Editing a minibinder against a WbqC-like protein

The target is a WbqC-like protein from Bacillales, or possibly one domain of it.

Target sequence: MKCAIMQPTYLPWAGYFSMINSSDTFIFLDDVQFAKRSWQQRNRIISNAKERFLTVPVKKSGKRFQKINEVRCINREWIQSHQEIIKQAYSRHTYYEDVKSILDLTFEQTSEYLQDINIHFIKNTMDYLNITTPLLKSSDIPVEGDKSEYLYRICQYLGSYSYISAPGSIEYIEEEGIFQRSNIIVEVFEFIPNYYNQLGMEGFASHLSIIDVIANLGKQGTIQYINQ

Starting minibinder, 77 residues: VKLSPAGQRQRAKREEEDAYLAARVDELRAQEPPIEDDDDLIEELMDAFTTNFIPQDMGGVNGYAYGARIIAVVRAR

In silico complex, binder last:
């Protein structure tokens, strides 16, 4: 059994879904520190042939350490703003209606918590792409730890023999040595953001939100894109 | 600790990123008006980091460590 563990992020890029699809179980790391201005609350699209961030406004916690699962959106007014920006950016793309359907379903949820919106979008997009990987939250797993030890204990609890890691974590994992002293194999997962035609673009903007891929390629094209 | 070739590549990338972020702190403190509050600097650095390096693999240990890493860059300056 192979598991991957990643923080829930806003409108994730194709590599996020490619990693989910390559995993036997995917765990949302929802009980670790929130990173302000990271992908956890924002992502990139193309608007008027330029890259643009969509950022979910969140309430200040007043705490030094705030868990991702404790973060609350400031209100629901940003939803209409984001949907309007996305409509203006993508309404003439061949598969905009697919993007709209995913977003409409996602934003029907009334939760004030950032992670609920992120997880709903991820689940709805998985359904659109026929990805059936089981999903868990680290907060629902009865283990404790820090850094790579926490990830190791999650994998051990689940009976996993392989941990799928993003490339950027490898230095930390090897320095901490927990996995190396274990029977759990670390596999490096690398998604290559290959070219695809982007309506109205002269060049290619890589690493955008999955909604750009879907708007340009549709369901089957996006499935093929994440299945490198 | 002895890093694999993949670990060595990620260390080199991280060191390049940290050098950029350190220079950015100096710029933010020197601009008009200056940004001197640590929390504001941390947010500006995350913005600059995501814009310049587009680290879409930010997650797992890496995503977990980025906050502490950016704090360390700010406080070392």
């Amino acid at each position: 059994m192979k598991c991957a563990i990643m923080q829930p992020t806003y409108l994730p890029w194709a590599g996020y879904f490619s990693m989910i699809n390559s995993s036997d179980t995917f765990i949302f790391l929802d009980d670790v520190q929130f990173a302000k201005r990271s992908w956890q609350q924002r992502n990139r699209i193309i608007s008027n042939a330029k890259e643009r961030f969509l950022t979910v406004p969140v309430k200040k916690s007043g705490k030094r350490f705030q868990k991702i699962n404790e973060v609350r959106c400031i209100n629901r007014e940003w939803i209409q703003s984001h949907q309007e920006i996305i409509k203006q950016a993508y309404s003439r793309h061949t598969y905009y209606e697919d993007v709209k359907s995913i977003l409409d379903l996602t934003f029907e949820q009334t939760s004030e918590y950032l992670q609920d919106i992120n997880i709903h979008f991820i689940k709805n997009t998985m359904d659109y792409l026929n990805i059936t990987t089981p999903l868990l939250k680290s907060s629902d797993i009865p283990v404790e730890g820090d850094k790579s030890e926490y990830l190791y204990r999650i994998c051990q609890y689940l009976g996993s023999y392989s941990y799928i890691s993003a490339p950027g974590s490898i230095e930390y994992i090897e320095e901490e040595g927990i996995f190396q002293r274990s029977n759990i194999i670390v596999e490096v997962f690398e998604f290559i953001p290959n070219y695809y035609n982007q309506l109205g673009m002269e060049g290619f903007a890589s690493h955008l939100s999955i909604i750009d891929v879907i708007a340009n390629l549709g369901k089957q094209g996006t499935i093929q894109y994440i299945n490198q | 600790v002895k890093l694999s070739p993949a670990g060595q590549r990620q260390r080199a990338k991280r060191e390049e990123e940290d050098a950029y972020l350190a220079a950015r702190v100096d710029e933010l403190r020197a601009q008009e008006p200056p940004i001197e509050d640590d929390d504001d600097l941390i947010e500006e650095l995350m913005d600059a980091f995501t814009t310049n390096f587009i680290p879409q693999d930010m997650g797992g240990v890496n995503g977990y460590a980025y906050g502490a890493r950016i704090i360390a860059v700010v406080r070392a300056r």

The target's site has a basic patch (Lys36, Arg37, Arg42), an acidic patch (Glu171, Glu174, Glu175) and aromatic residues including Trp13, Trp39 and Tyr172. All structures and binding outcomes here are computed predictions, not experimental findings. Each mutant is made from the best design so far, called the parent.

True or false: R11K/E43Y/R75Q is predicted to bind less well than the parent? The binder's Arg11 and Glu43 form salt bridges with the acidic patch and target Lys36 respectively, while its Arg75 lies near target Arg64.

Prediction: True, it is expected to bind less well. The salt bridges disappear, although Tyr43 hydrogen-bonds to target Arg37. Lost charge pairing may outweigh any repulsion that Gln75 relieves.

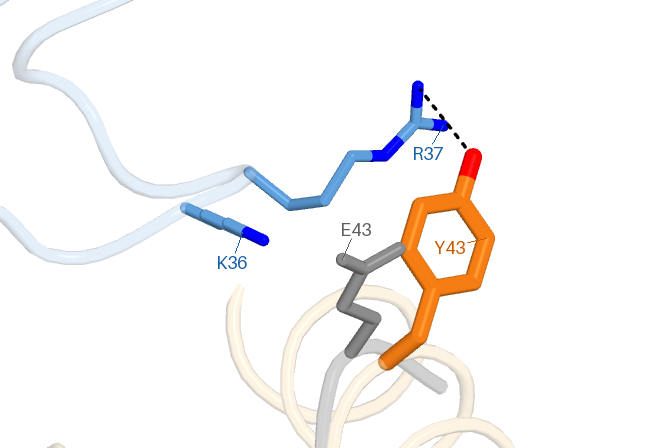
E43Y beside target Lys36 and Arg37, with the old side chain gray, the new one orange and target residues blue. Dashes in these pictures mark polar contacts in a single prediction; a bond that most other predictions lack is treated as absent in the text.

Does I35F/M46Q/A65E improve predicted binding? The binder's Ile35 has no steady contact, Met46 in helix 2 rests on target Arg37 and Ser38, and Ala65 in helix 3 meets target Tyr172.

Prediction: No, it is a regression. Gln46 only grazes the target, and neither Phe35 nor Glu65 holds a contact. Making nonpolar contact residues polar probably costs packing.

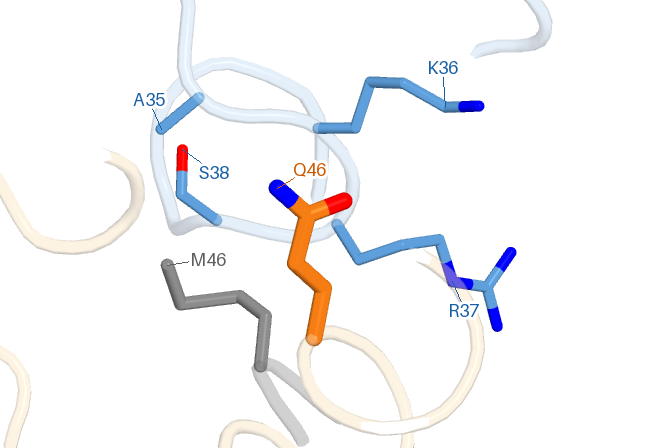
M46Q beside target Ala35, Lys36, Arg37 and Ser38.

I need a binder at least as good as the parent. Does F49Y/I54H/V61F clear that bar? The binder's Phe49 has no steady contact. In the loop after helix 2, Ile54 touches target Trp39, Arg44 and His207, and Val61 nestles around target Leu151 and Tyr172.

Prediction: Yes, it surpasses it and becomes the parent. Tyr49 brushes target Trp39, His54 keeps target His207, and the Phe61 backbone hydrogen-bonds to target Gln7. The binder shifts, and its Thr50 gains a hydrogen bond to target Arg42. The new seating may explain the gain, which no single edit can claim.

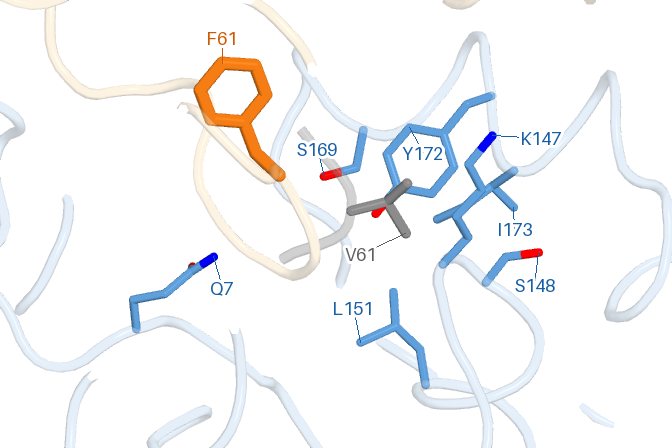
V61F with target residues including Gln7, Leu151 and Tyr172.

True or false: V1R/D57S/N62H weakens modelled binding? The binder's Val1 lies against target Glu175, its Asp57 has no steady partner, and its Asn62 skims target Gln33.

Prediction: False; it is expected to bind about as well, and the parent stays. Arg1 loses its contact, while Ser57 and His62 scarcely reach the target, suggesting that these loop side chains contribute little.

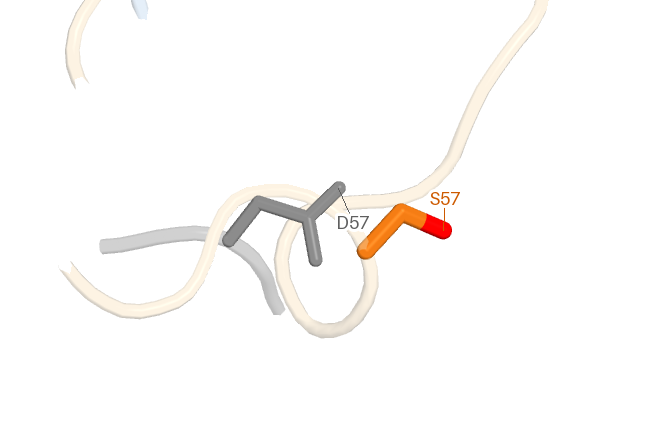
D57S, with the parent laid onto the new pose and no target residue close enough to draw.

Is G7H/H54M/D57S an improvement? Gly7 in helix 1 sits just within reach of target Ile170, Glu171 and Glu174. The binder's His54 touches target His207, and its Asp57 is unengaged.

Prediction: No, it is a large regression. The mutant cannot be placed reliably, so contacts offer no explanation. Since D57S is tolerated in the previous mutant, crowding at position 7 or losing the His54 ring is the likelier cause.

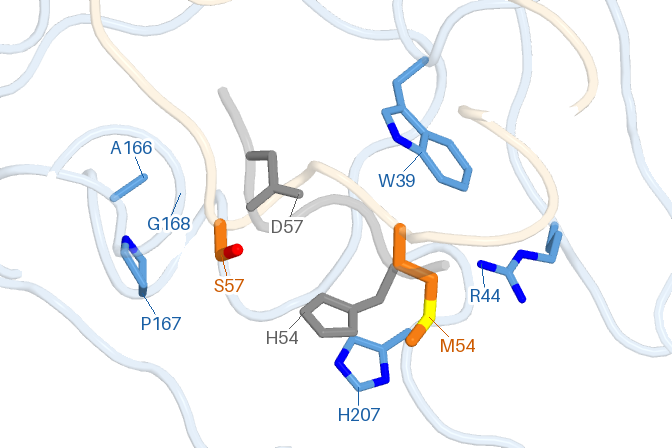
D57S and H54M laid onto the parent's pose, with target residues including Trp39, Pro167 and His207.

Does S4T/E44R/N62K at least match the parent? The binder's Ser4 hydrogen-bonds to target Glu174, Glu44 in helix 2 pairs with target Arg37, and its Asn62 skims target Gln33.

Prediction: No, it falls short. Thr4 preserves the hydrogen bonds and Lys62 stays marginal, but Arg44 loses the salt bridge. A positive charge probably suits the basic patch poorly.

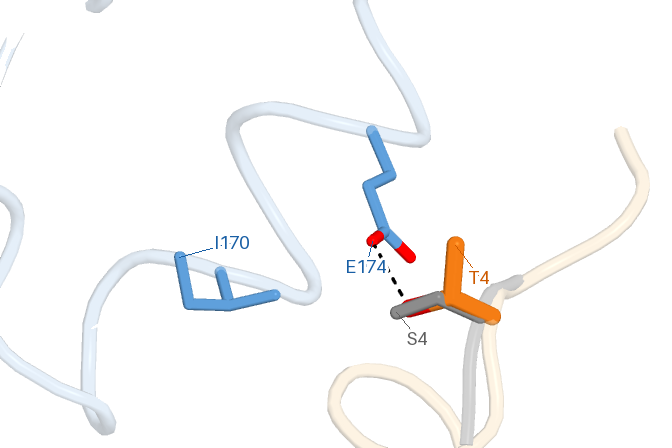
S4T beside target Ile170 and Glu174.

True or false: with E43S/E44I/Q56V, computed binding falls below the parent's? Both binder glutamates form salt bridges with target Arg37, and loop residue Gln56 lightly touches the target around Pro167.

Prediction: True, it is predicted to bind far less well. Val56 reaches target Trp13, but Ser43 makes only faint contact and Ile44 no steady one. Removing the acids facing the basic patch is the likely cost.

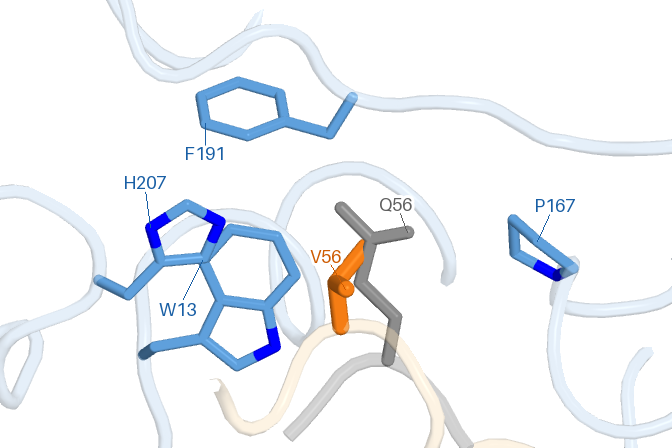
Q56V with target Trp13, Pro167, Phe191 and His207.

Does S4G/Q56Y/F61Y improve on the parent? The binder's Ser4 bonds to target Glu174, its Gln56 brushes target Pro167, and its Phe61 backbone bonds to target Gln7.

Prediction: No, modelled binding regresses. Tyr56 gains contact with target Trp13, Trp39 and His207, and Tyr61 trades target Gln7 for Lys147 and Tyr172. Gly4 keeps only backbone bonding. Losing the serine hydroxyl may matter, but the contacts give no clear explanation.

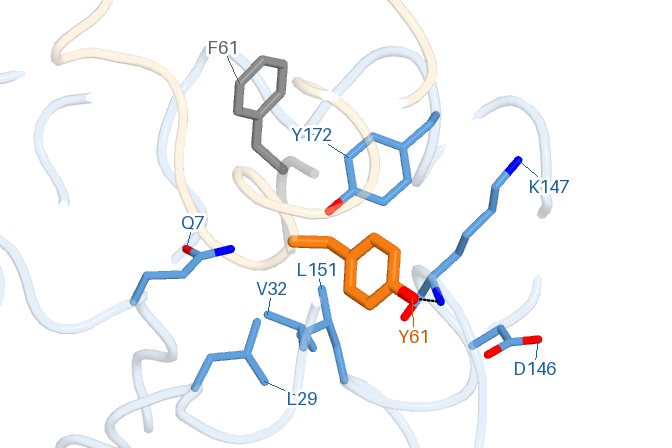
F61Y with target residues including Gln7, Lys147 and Tyr172.

With the parent as the bar, does R11E/D47S/N62Q clear it? Arg11 in helix 1 pairs with target Glu171 and Glu175, Asp47 in helix 2 pairs with target Arg37 and Arg42, and binder Asn62 skims target Gln33.

Prediction: Yes, it roughly matches the parent, which is kept. Glu11 faces a like charge at target Glu171, and Ser47 and Gln62 make only glancing contact. The lost salt bridges seem dispensable, or are offset by new contacts such as binder Ala6 against target Val188.

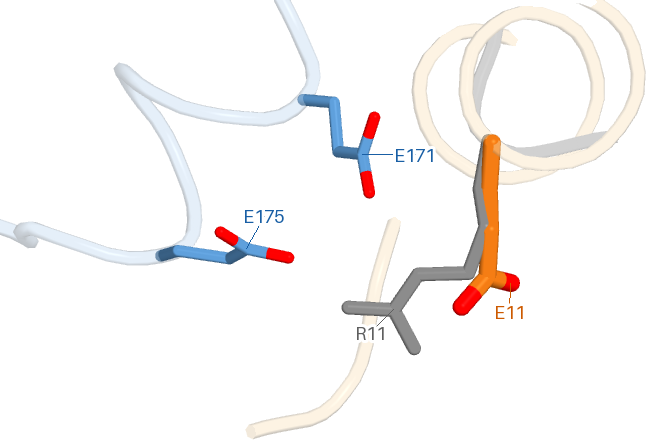
R11E beside target Glu171 and Glu175.

True or false: with L3Q/E43L/F61G, the binder is no longer expected to bind as well as the parent? The binder's Leu3 leans on target Glu171, its Glu43 pairs with target Arg37, and its Phe61 backbone bonds to target Gln7.

Prediction: True, its computed binding is weaker. Gln3 adds a hydrogen bond to the backbone of target Glu171, but Leu43 offers packing without charge and Gly61 hardly engages. Losing the acid, the ring or both is plausibly responsible.

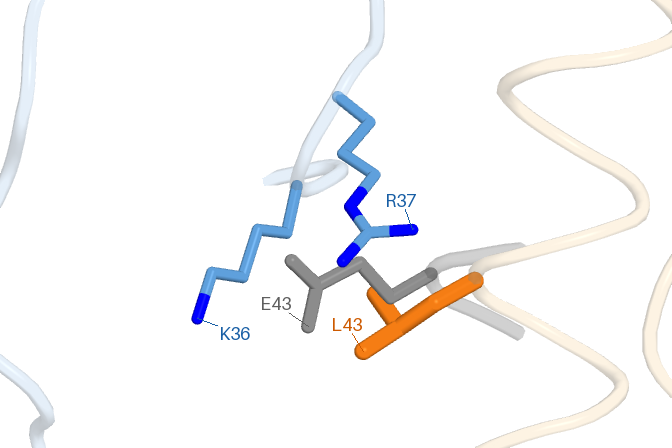
E43L beside target Lys36 and Arg37.

Does E43Q/D47H/Y64N represent an improvement? Both binder acids pair with the basic patch, and Tyr64 in helix 3 rests against target Gln33 and Phe65.

Prediction: No, it is a regression. The pose shifts, with Gln43 touching target Lys36 and Asn64 touching target Val32. His47 hydrogen-bonds to target Arg37 and Arg42. Since a mutant with Ser47 holds level, the cost may lie in histidine's bulk or the other edits more than in losing Asp47's charge.

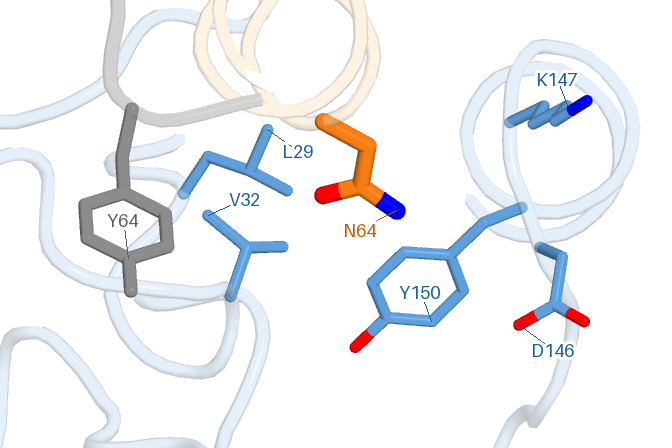
Y64N, with the parent laid onto the new pose, near target residues including Val32 and Lys147.

Is L3G/Q10E/E43N at least as good as the parent? The binder's Leu3 touches target Glu171, Gln10 in helix 1 covers target Pro167 and Gly168, and its Glu43 pairs with target Arg37.

Prediction: No, it falls far short. Gly3 makes little contact, Glu10 keeps only target Pro167, and Asn43 has no salt bridge. Binder Ser4 also lets go of target Glu174, so the modelled grip on both charged patches appears to loosen.

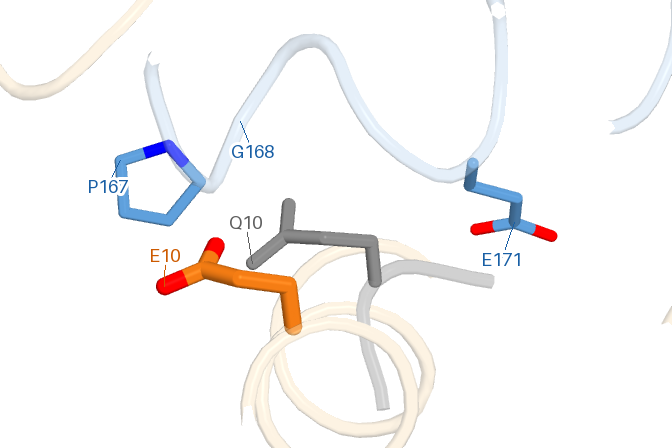
Q10E beside target Pro167, Gly168 and Glu171.

True or false: E43I/F53V/D57L weakens predicted binding? The binder's Glu43 pairs with target Arg37. In the binder's loop, the Phe53 backbone hydrogen-bonds to target Arg44, and Asp57 has no steady partner.

Prediction: True, and by a wide margin. Ile43 merely touches target Lys36, Val53 and Leu57 hold no contact, and binder His54 and Pro55 leave target His207 and Trp13 respectively. A disturbed loop may compound the lost salt bridge.

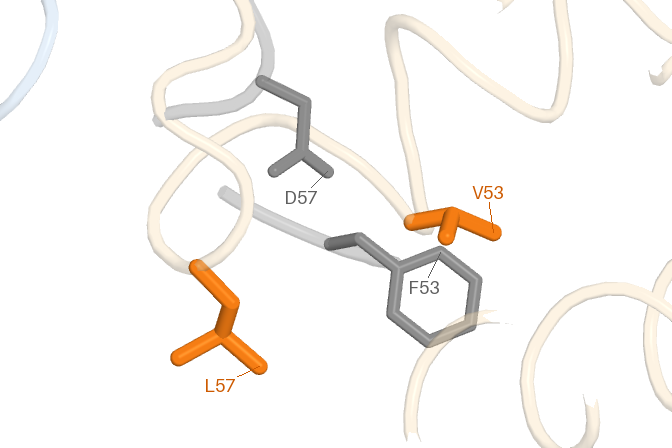
D57L and F53V, with the parent laid onto the new pose and no target residue close enough to draw.

Does G59P/Y64R/A68E improve predicted binding? The backbone of loop residue Gly59 hydrogen-bonds to target Ser169 and Tyr172. In helix 3, Tyr64 touches target Gln33 and Phe65, and binder Ala68 is unengaged.

Prediction: Yes, it is an improvement and becomes the parent. Pro59 gives up the hydrogen bonds, and binder Arg64 touches target Gln33 while facing the like charge of target Arg64, which Glu68 only brushes. These contacts do not explain the gain. Proline may stiffen the loop in a useful shape, since binder Tyr49, Gln56 and Phe61 now settle against the target.

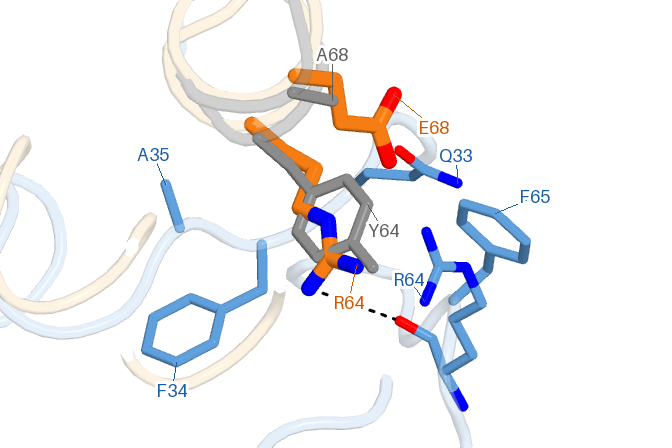
Y64R and A68E with target residues including Gln33, Arg64 and Phe65.

Does L3Y/R14E/F61Y clear the bar set by this parent? The binder's Leu3 touches target Glu171, which also pairs with Arg14 in helix 1. Its Phe61 bonds to target Gln7 and sits among target Leu29, Val32, Lys147, Leu151 and Tyr172.

Prediction: No, it falls far short. Tyr3 gains a hydrogen bond to target Glu175, but Glu14 puts acid against acid. Tyr61 keeps the packing and loses the backbone bond. Repulsion, a hydroxyl in a largely nonpolar pocket, or both could be responsible.

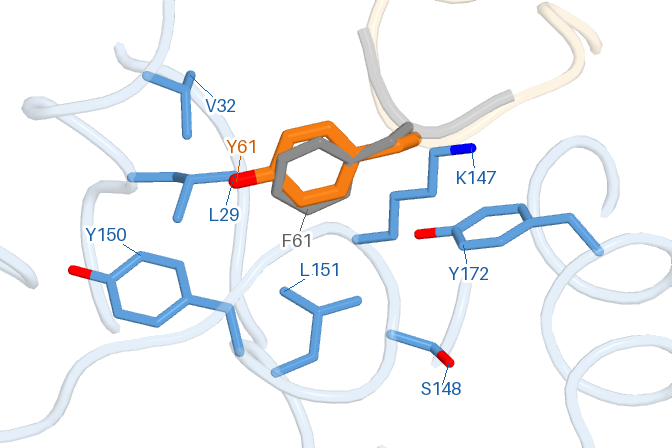
F61Y among target residues including Leu29, Val32, Leu151 and Tyr172.

True or false: D47Y/T51L/E68V is predicted to bind less well than the parent? The binder's Asp47 pairs with target Arg37 and Arg42, its Thr51 grazes target Arg44 and Phe53, and its Glu68 brushes target Arg64 and Phe65.

Prediction: True, it is expected to bind far less well. Tyr47 and Leu51 press against target Phe53, and Val68 holds no contact. The pose shifts and binder Met46 loses its packing, suggesting that the added bulk unseats helix 2.

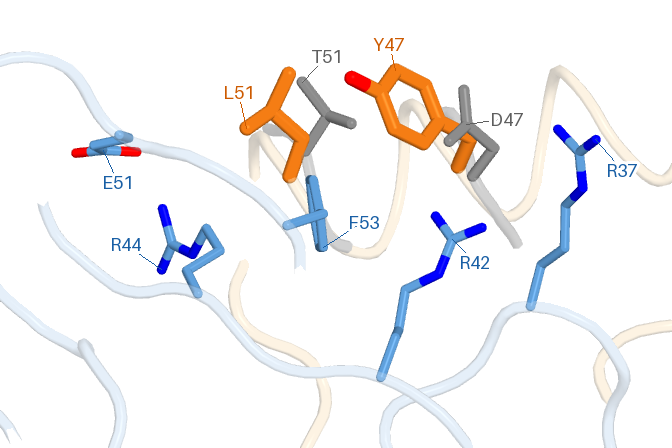
D47Y and T51L with target residues including Arg37, Arg42 and Phe53.

The best design overall carries F49Y/I54H/V61F and G59P/Y64R/A68E. It is predicted to bind far better than the start, with a confidently modelled interface.

Final sequence: VKLSPAGQRQRAKREEEDAYLAARVDELRAQEPPIEDDDDLIEELMDAYTTNFHPQDMPGFNGRAYGERIIAVVRAR

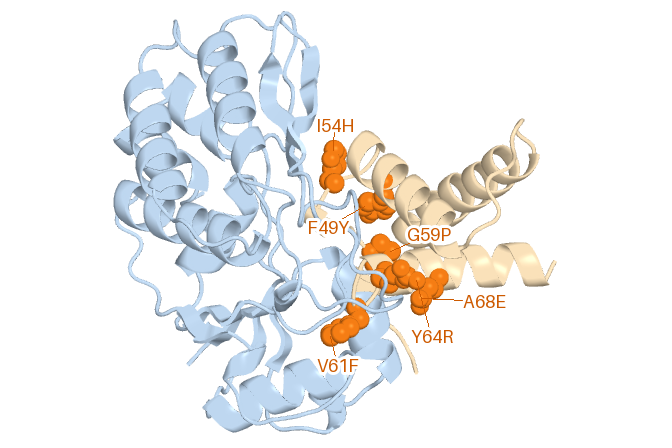
The final complex, with the target pale blue, the binder pale orange and side chains that differ from the start as orange spheres.

What does this target want from a binder? Because the edits come in groups, each residue's role is an inference. Against the basic patch, the predictions favor acids at binder positions 43 and 44, as every mutant replacing either fares worse. They also favor nonpolar Met46, hydrogen-bonding Thr50 and a small residue at 47. Against the acidic patch they favor Leu3, Ser4 and positively charged Arg14, with Gln10 alongside, while the charge at 11 seems negotiable.

In the binder's loop, the predictions favor His54 against target His207, Pro55 and Gln56 against target Trp13, proline at 59, and phenylalanine at 61 in the pocket by target Leu151 and Tyr172. They disfavor reversed charges at binder positions 14 and 44, bulk at 47 and 51, glycine at 3 or 4, and tyrosine or glycine at 61.